The target is a bacterial protein of the invasion associated locus B family.

Target sequence: MRQRWMPVVLLLLVTWLAPAAPAGAQSPELKGTYRDWNLFVYKDKSGRVCYIASEPQKMQGDYSKRGPAAVLVAKFPIKPPNVQVSVQAGYPYKKNSTVTMKIDKKTYSLFTDGENAFARTAKEDKRIIEAMKKGRKMTVRGTSRKGTYSLDTYSLLGFTKAYRAMLDACKK

The starting design is an 82-residue minibinder: MLKVKVGGKEFEFDLSKMSEEEREKGFEEVKKAALEEIKKDGKAPMISIEVGDRAYMLFNLKEDKLEDNLLNLLRIVARFYQ

Folding the sequences together gives this model.
Amino acid sequence: MRQRWMPVVLLLLVTWLAPAAPAGAQSPELKGTYRDWNLFVYKDKSGRVCYIASEPQKMQGDYSKRGPAAVLVAKFPIKPPNVQVSVQAGYPYKKNSTVTMKIDKKTYSLFTDGENAFARTAKEDKRIIEAMKKGRKMTVRGTSRKGTYSLDTYSLLGFTKAYRAMLDACKK
Amino acid sequence: MLKVKVGGKEFEFDLSKMSEEEREKGFEEVKKAALEEIKKDGKAPMISIEVGDRAYMLFNLKEDKLEDNLLNLLRIVARFYQ
């Protein structure tokens, strides 16, 4: 068994490029990359979930340690069909704080839960998604439990194509 | 109606017919199911919470985050719809 040196196993991995991937028994499947947005499909016992995600291009804030940050847009197998915008901060948000998402001149507030933030209504998810389709960049500002802040800048390049592909992948 | 899916199990809560104490007991059962999946698979299950026309999804929750994230979100969402 020797051998072989050639480090053939190339895994180099895209692996860390999927920051919000579910960990289940089956790995999340990268279905496509649309400039700065990636499409994933995940199946578990409850059904198929499709989501698109991006990581910040710029991260500002005062931390000693921060986990992966991402914005996700996911389609669930529910009725009526629903699409959710969520934020993963990589740190716990201050309880009862809001996260501010800004696209062009418009601002959207998300409620916080642990390291995540969500829109309060499906109508607000839709407004955010429509803004993301039209914008070029987006900022996300949040507050940590220690009172420090993060200001993350995301590219929206490729968002519209990724979003359409997500709807297609979970059409069935 | 609030529905929660964890690892192939489904829970339903008719919030209009449940006291706060009954809700908390039910939410603890959701936490138990999540713990079972983590122990069985060694990996965090995907968890969805559906109510009205909304759904919320949690990924990659570790065992020590279930109280602060999963239960907290269930409580927040239940307050939106009482």

The site spans several target strands carrying hydrophobic residues, including Y42, V49, Y51, F76, F111 and F118, along with nearby loops and charged residues such as D44, D113, E115 and D125. The binder meets it mainly through strand 4, helix 3 and neighbouring loops. All structures and outcomes here come from computational prediction and assessment of the interface, not from measurement. Each trial makes replacements in the best binder so far, called the template.

Trial 1 makes the replacement Y56I in strand 4, which is predicted to be neutral. The tyrosine lies against target F111 and F118. Isoleucine keeps F118 and trades F111 for contact and a backbone hydrogen bond with target Q84, changes that may offset each other. The starting design remains the template.

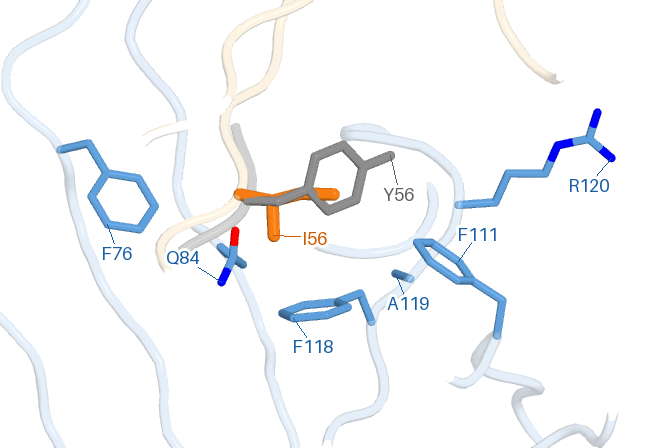
Y56I near target Q84, F111 and F118, with the old side chain in gray, the new one in orange and target residues in blue. Each close-up shows one of several predicted models, with close polar atoms joined by dashes; the description keeps to bonds found in a majority of the models.

Trial 2 combines G7D in a loop with L73Y in helix 3, and is predicted to impair binding severely. L73 sits against target F111, D113 and F118, whereas G7 only grazes target K45. The variant cannot be placed reliably on the target. A bulkier, more polar tyrosine may not fit the leucine's space, but the two replacements cannot be judged separately. Both are dropped.

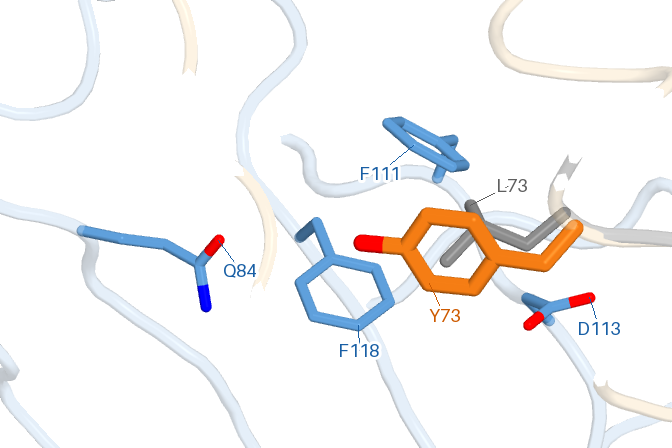
L73Y laid onto the earlier design's pose, beside target F111, D113 and F118.

Trial 3 pairs G7N with N72S in helix 3, and the modelled interaction gets stronger. Binder N7 now rests against target A25, while the shorter S72 preserves the hydrogen bond to target D113. Elsewhere, binder K5 gains a hydrogen bond to target S46, and binder R54 gains one to the backbone of target T121. Either replacement could be responsible, and both enter the template.

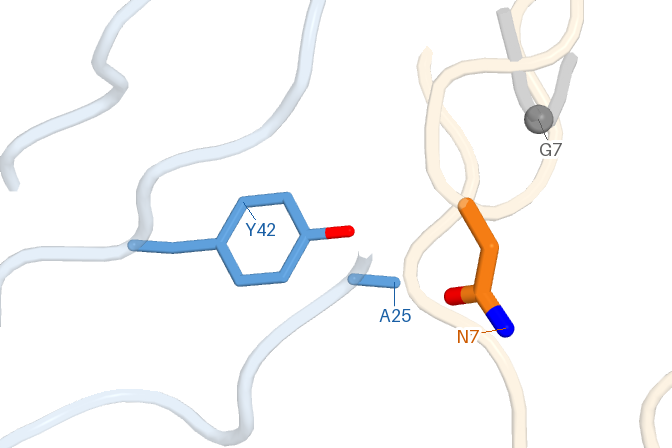
G7N with target A25 and Y42.

Trial 4 introduces two loop replacements, N7D and F59P, which together are predicted to be deleterious. D7 exchanges contact with target A25 for a hydrogen bond to target Y42. The F59 ring lies against target Y51, L72 and Q88, but proline only skims the latter two, and the binder moves. Lost aromatic packing is a plausible cause, though the aspartate may contribute. Neither is kept.

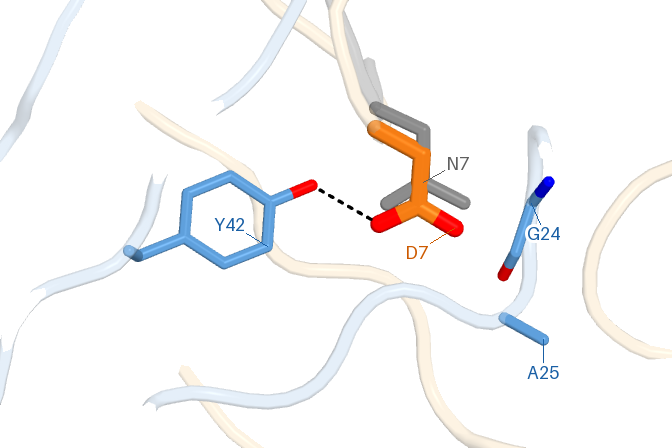
N7D beside target G24, A25 and Y42.

In trial 5, the loop replacement N69G is predicted to be strongly deleterious. Asparagine hydrogen bonds to target N116 and the backbone of target E115, while glycine makes no lasting contact. The binder changes position, and its D68 loses a salt bridge to target R145. Glycine may both remove an anchor and loosen the loop, so the template keeps N69.

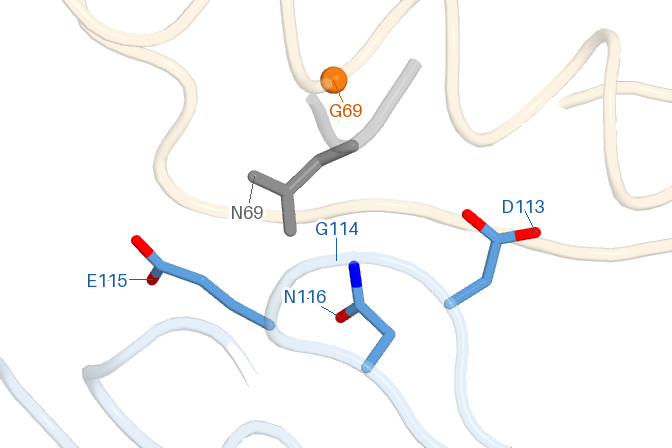
N69G next to target D113, G114, E115 and N116.

Trial 6 tests N7D alone, and the variant is predicted to bind more weakly. Aspartate gives up target A25 and only brushes target Q26, Y42 and D44. A negative charge near that acidic residue may be unfavorable. This replacement could therefore account for some of the loss in trial 4, and N7 stays.

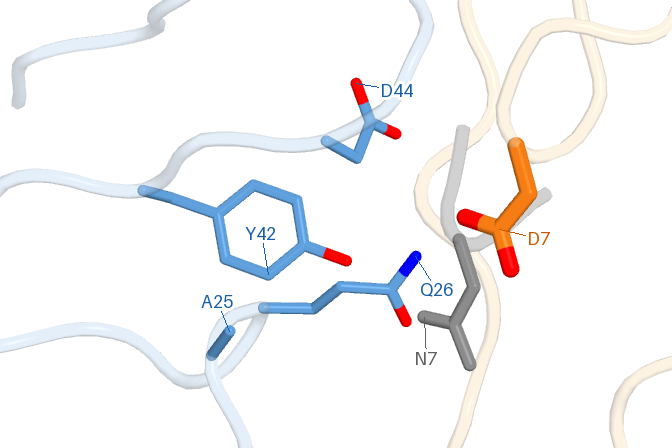
N7D among target A25, Q26, Y42 and D44.

With K65H in helix 2, trial 7 is predicted to impair binding. Lysine forms a salt bridge with target E115, which the shorter, mostly uncharged histidine hardly reaches. Binder N69 also loses its hydrogen bond to target N116. A long, positive side chain appears to suit this position, and K65 is retained.

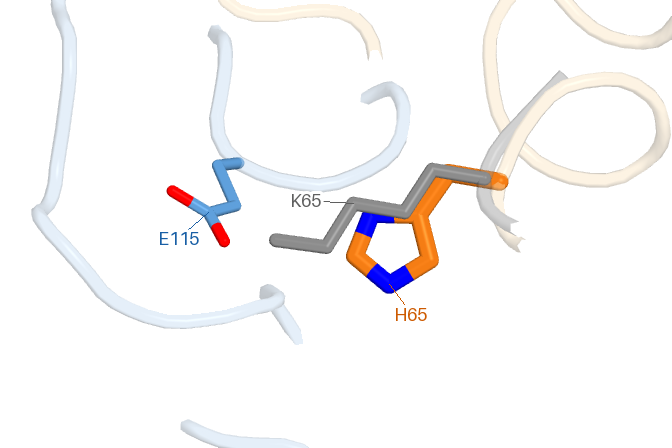
K65H near target E115, with the old binder laid onto the new pose.

Trial 8 places A55I in strand 4, and the modelled interaction gets much weaker. Alanine fits against target F76. Isoleucine reaches target I78 too, but the binder is displaced, separating its S48 from target F76 and its D53 from target P80. There is probably too little room for a branched side chain. The template is unchanged.

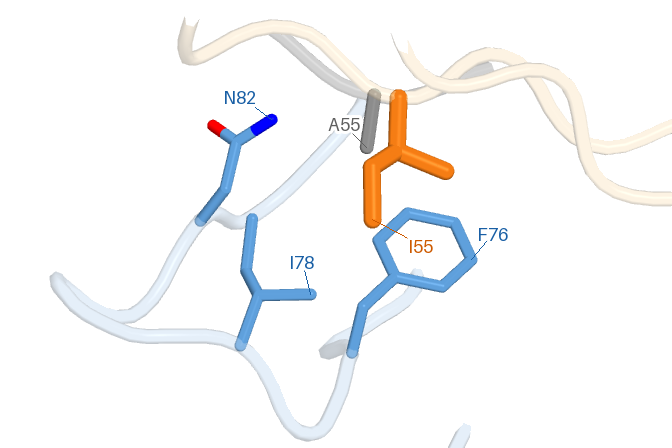
A55I with target F76, I78 and N82.

Trial 9 joins E50M in strand 3 with N69S, a pair predicted to be deleterious. Methionine touches target I78 just as glutamate does. Serine lacks the asparagine's hydrogen bonds to target E115 and N116, and binder D53 loses its backbone hydrogen bond to target N82. Trial 5 makes N69S the likelier cause, although E50M is not tested alone. Both are set aside.

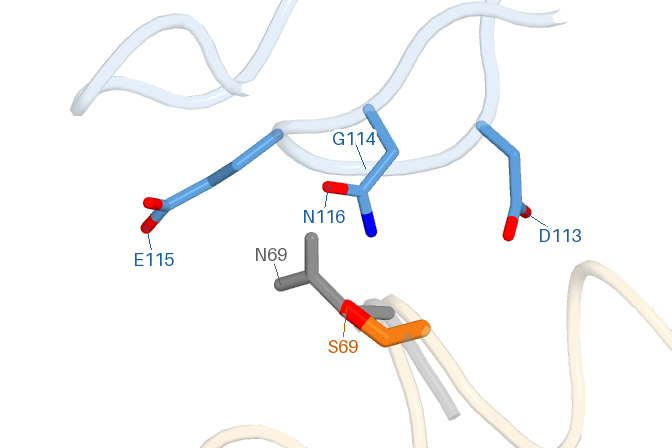
N69S alongside target D113, E115 and N116.

In trial 10, R54Y in strand 4 comes with L73H, and the variant is predicted to bind far more weakly. In the template, R54 forms a salt bridge with target D125 and hydrogen bonds to the target backbone at A119 and T121, while L73 covers target F111 and F118. No dependable arrangement emerges for the variant. Tyrosine lacks the positive charge and histidine is more polar than leucine, so either could do harm. Neither is carried forward.

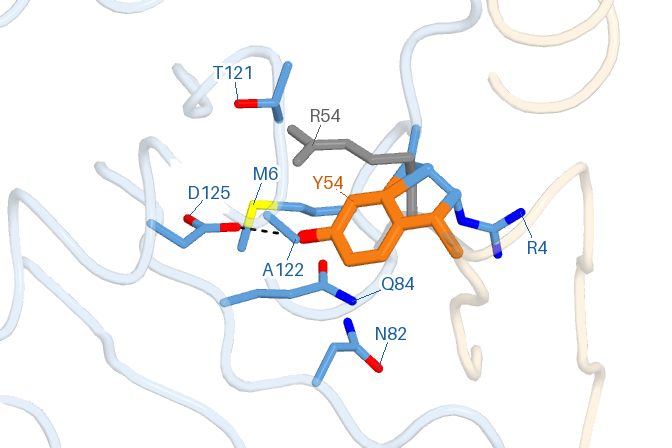
R54Y near target Q84, T121, A122 and D125.

Trial 11 makes I76K in helix 3, which is predicted to be beneficial. Like isoleucine, lysine lies along target F111 and D113, but it adds a salt bridge to D113 and a hydrogen bond to the backbone of target T112. Its hydrocarbon stem seems to preserve the packing while its charged tip finds polar partners. The gain comes despite loss of the bond between binder N69 and target N116, suggesting that this bond is dispensable. K76 joins the template.

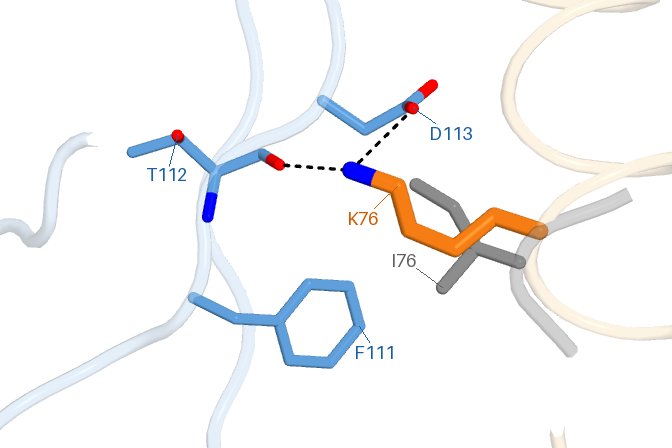
I76K beside target F111, T112 and D113.

D41N in helix 1, the replacement in trial 12, is predicted to leave binding about the same. Neither side chain engages the target consistently, which probably explains why removing the charge matters little. A new hydrogen bond from binder K43 to target S27 brings no evident advantage, and the template keeps D41.

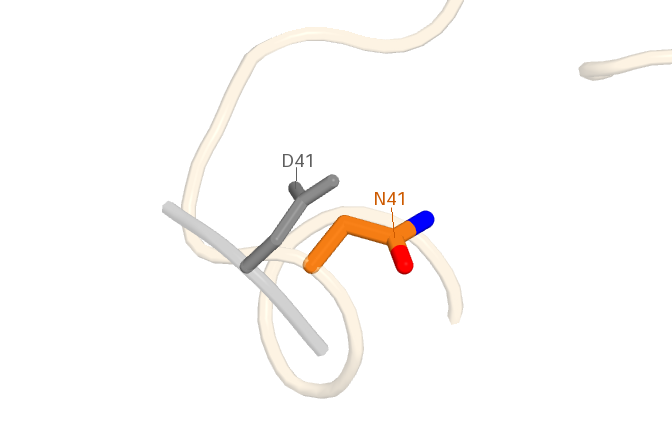
D41N, with no target residue close enough to be drawn.

Trial 13 tries A55E, which is predicted to impair binding greatly. Glutamate keeps the alanine's contact with target F76 and extends to target I78, putting a charge against hydrophobic side chains. Since nonpolar isoleucine also fares badly here, limited space is the simplest explanation for both results. A55 stays.

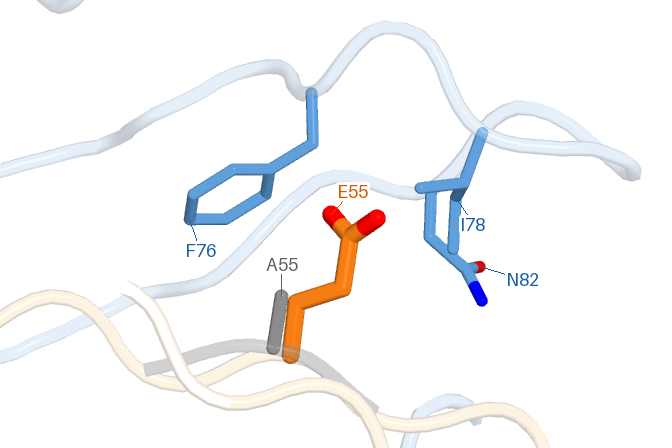
A55E next to target F76, I78 and N82.

In trial 14, strand 4 receives M57W, and the modelled interaction gets far weaker. Methionine nestles among target V49, Y51 and F76, and tryptophan additionally reaches target Y42 and A74. However, binder F59 parts from target Y51, and binder N69 loses its hydrogen bond to the backbone of target E115. The large ring may gain its contacts at the expense of the surrounding fit. It is not adopted.

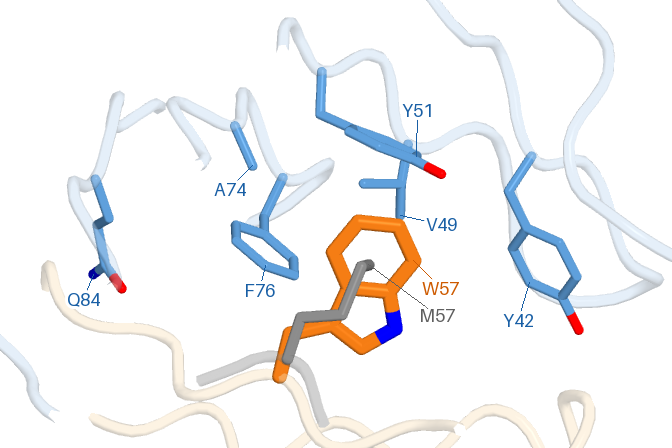
M57W among target Y42, V49, Y51, A74 and F76.

Trial 15 puts S48E in strand 3 and is predicted to be strongly deleterious. Serine makes only glancing contact with target F76. Glutamate meets that ring more fully but brings its carboxylate close to target D44. Repulsion and the cost of partly burying a charge probably outweigh the added packing, and the template stands.

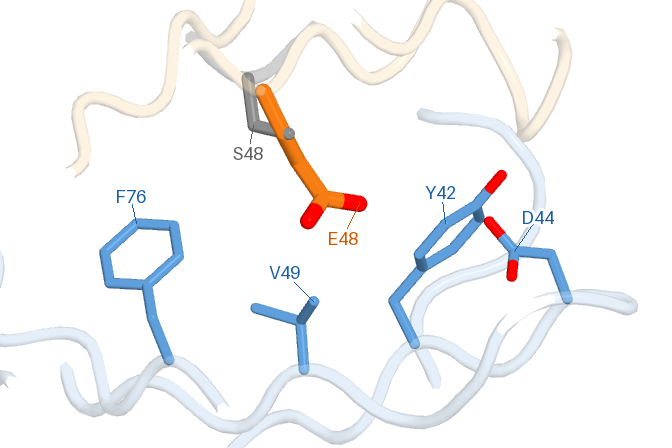
S48E with target Y42, D44, V49 and F76.

Trial 16 puts S48I at the same position and is predicted to improve binding. Isoleucine settles against target F76, which serine scarcely reaches, and carries no charge to oppose target D44. Some contacts disappear, including that of binder M57 with target V49. The contrast with glutamate suggests that added bulk helps here when it is nonpolar. I48 is kept.

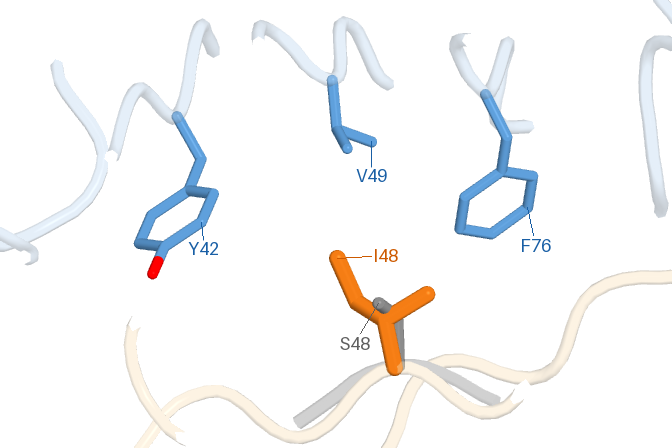
S48I beside target Y42, V49 and F76.

The best design overall is that of trial 16, carrying G7N, S48I, N72S and I76K. It is predicted to bind far more tightly than the starting design, and its interface is modelled with confidence.

Final sequence: MLKVKVNGKEFEFDLSKMSEEEREKGFEEVKKAALEEIKKDGKAPMIIIEVGDRAYMLFNLKEDKLEDNLLSLLRKVARFYQ

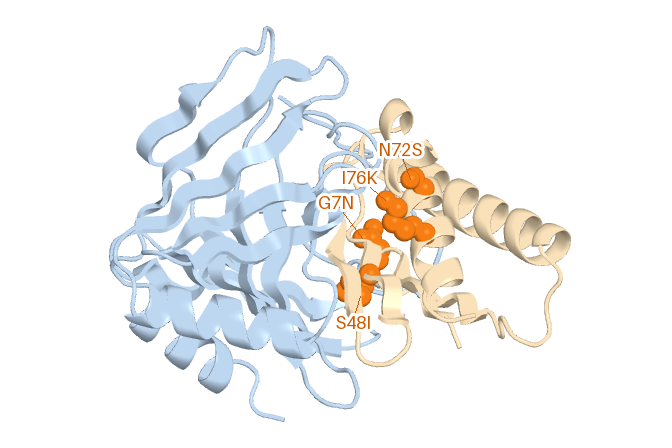
The whole final complex, with the target in pale blue, the binder in pale orange and side chains that differ from the start as orange spheres.

The predictions favor a binder that covers the target's hydrophobic surfaces with side chains of well-matched size. Around target F76, this means isoleucine at binder position 48, a small alanine at 55 and a flexible methionine at 57. Binder L73 and Y56 cover target F118, with isoleucine tolerated at 56, while binder F59 meets target L72. The case for keeping L73 and F59 is less direct, since each is changed only alongside another replacement.

Around this packing, the predictions favor long, positive side chains facing the target's acids: binder K76 with target D113, binder K65 with target E115 and probably binder R54 with target D125. Asparagine suits binder position 69, where it bonds to the target backbone, and binder N7 and S72 are favored as a pair. The changes to avoid in the binder are negative charge at 7 or 48 near target D44, extra bulk at 55 or 57, and shorter side chains that give up the polar contacts at 65 or 69.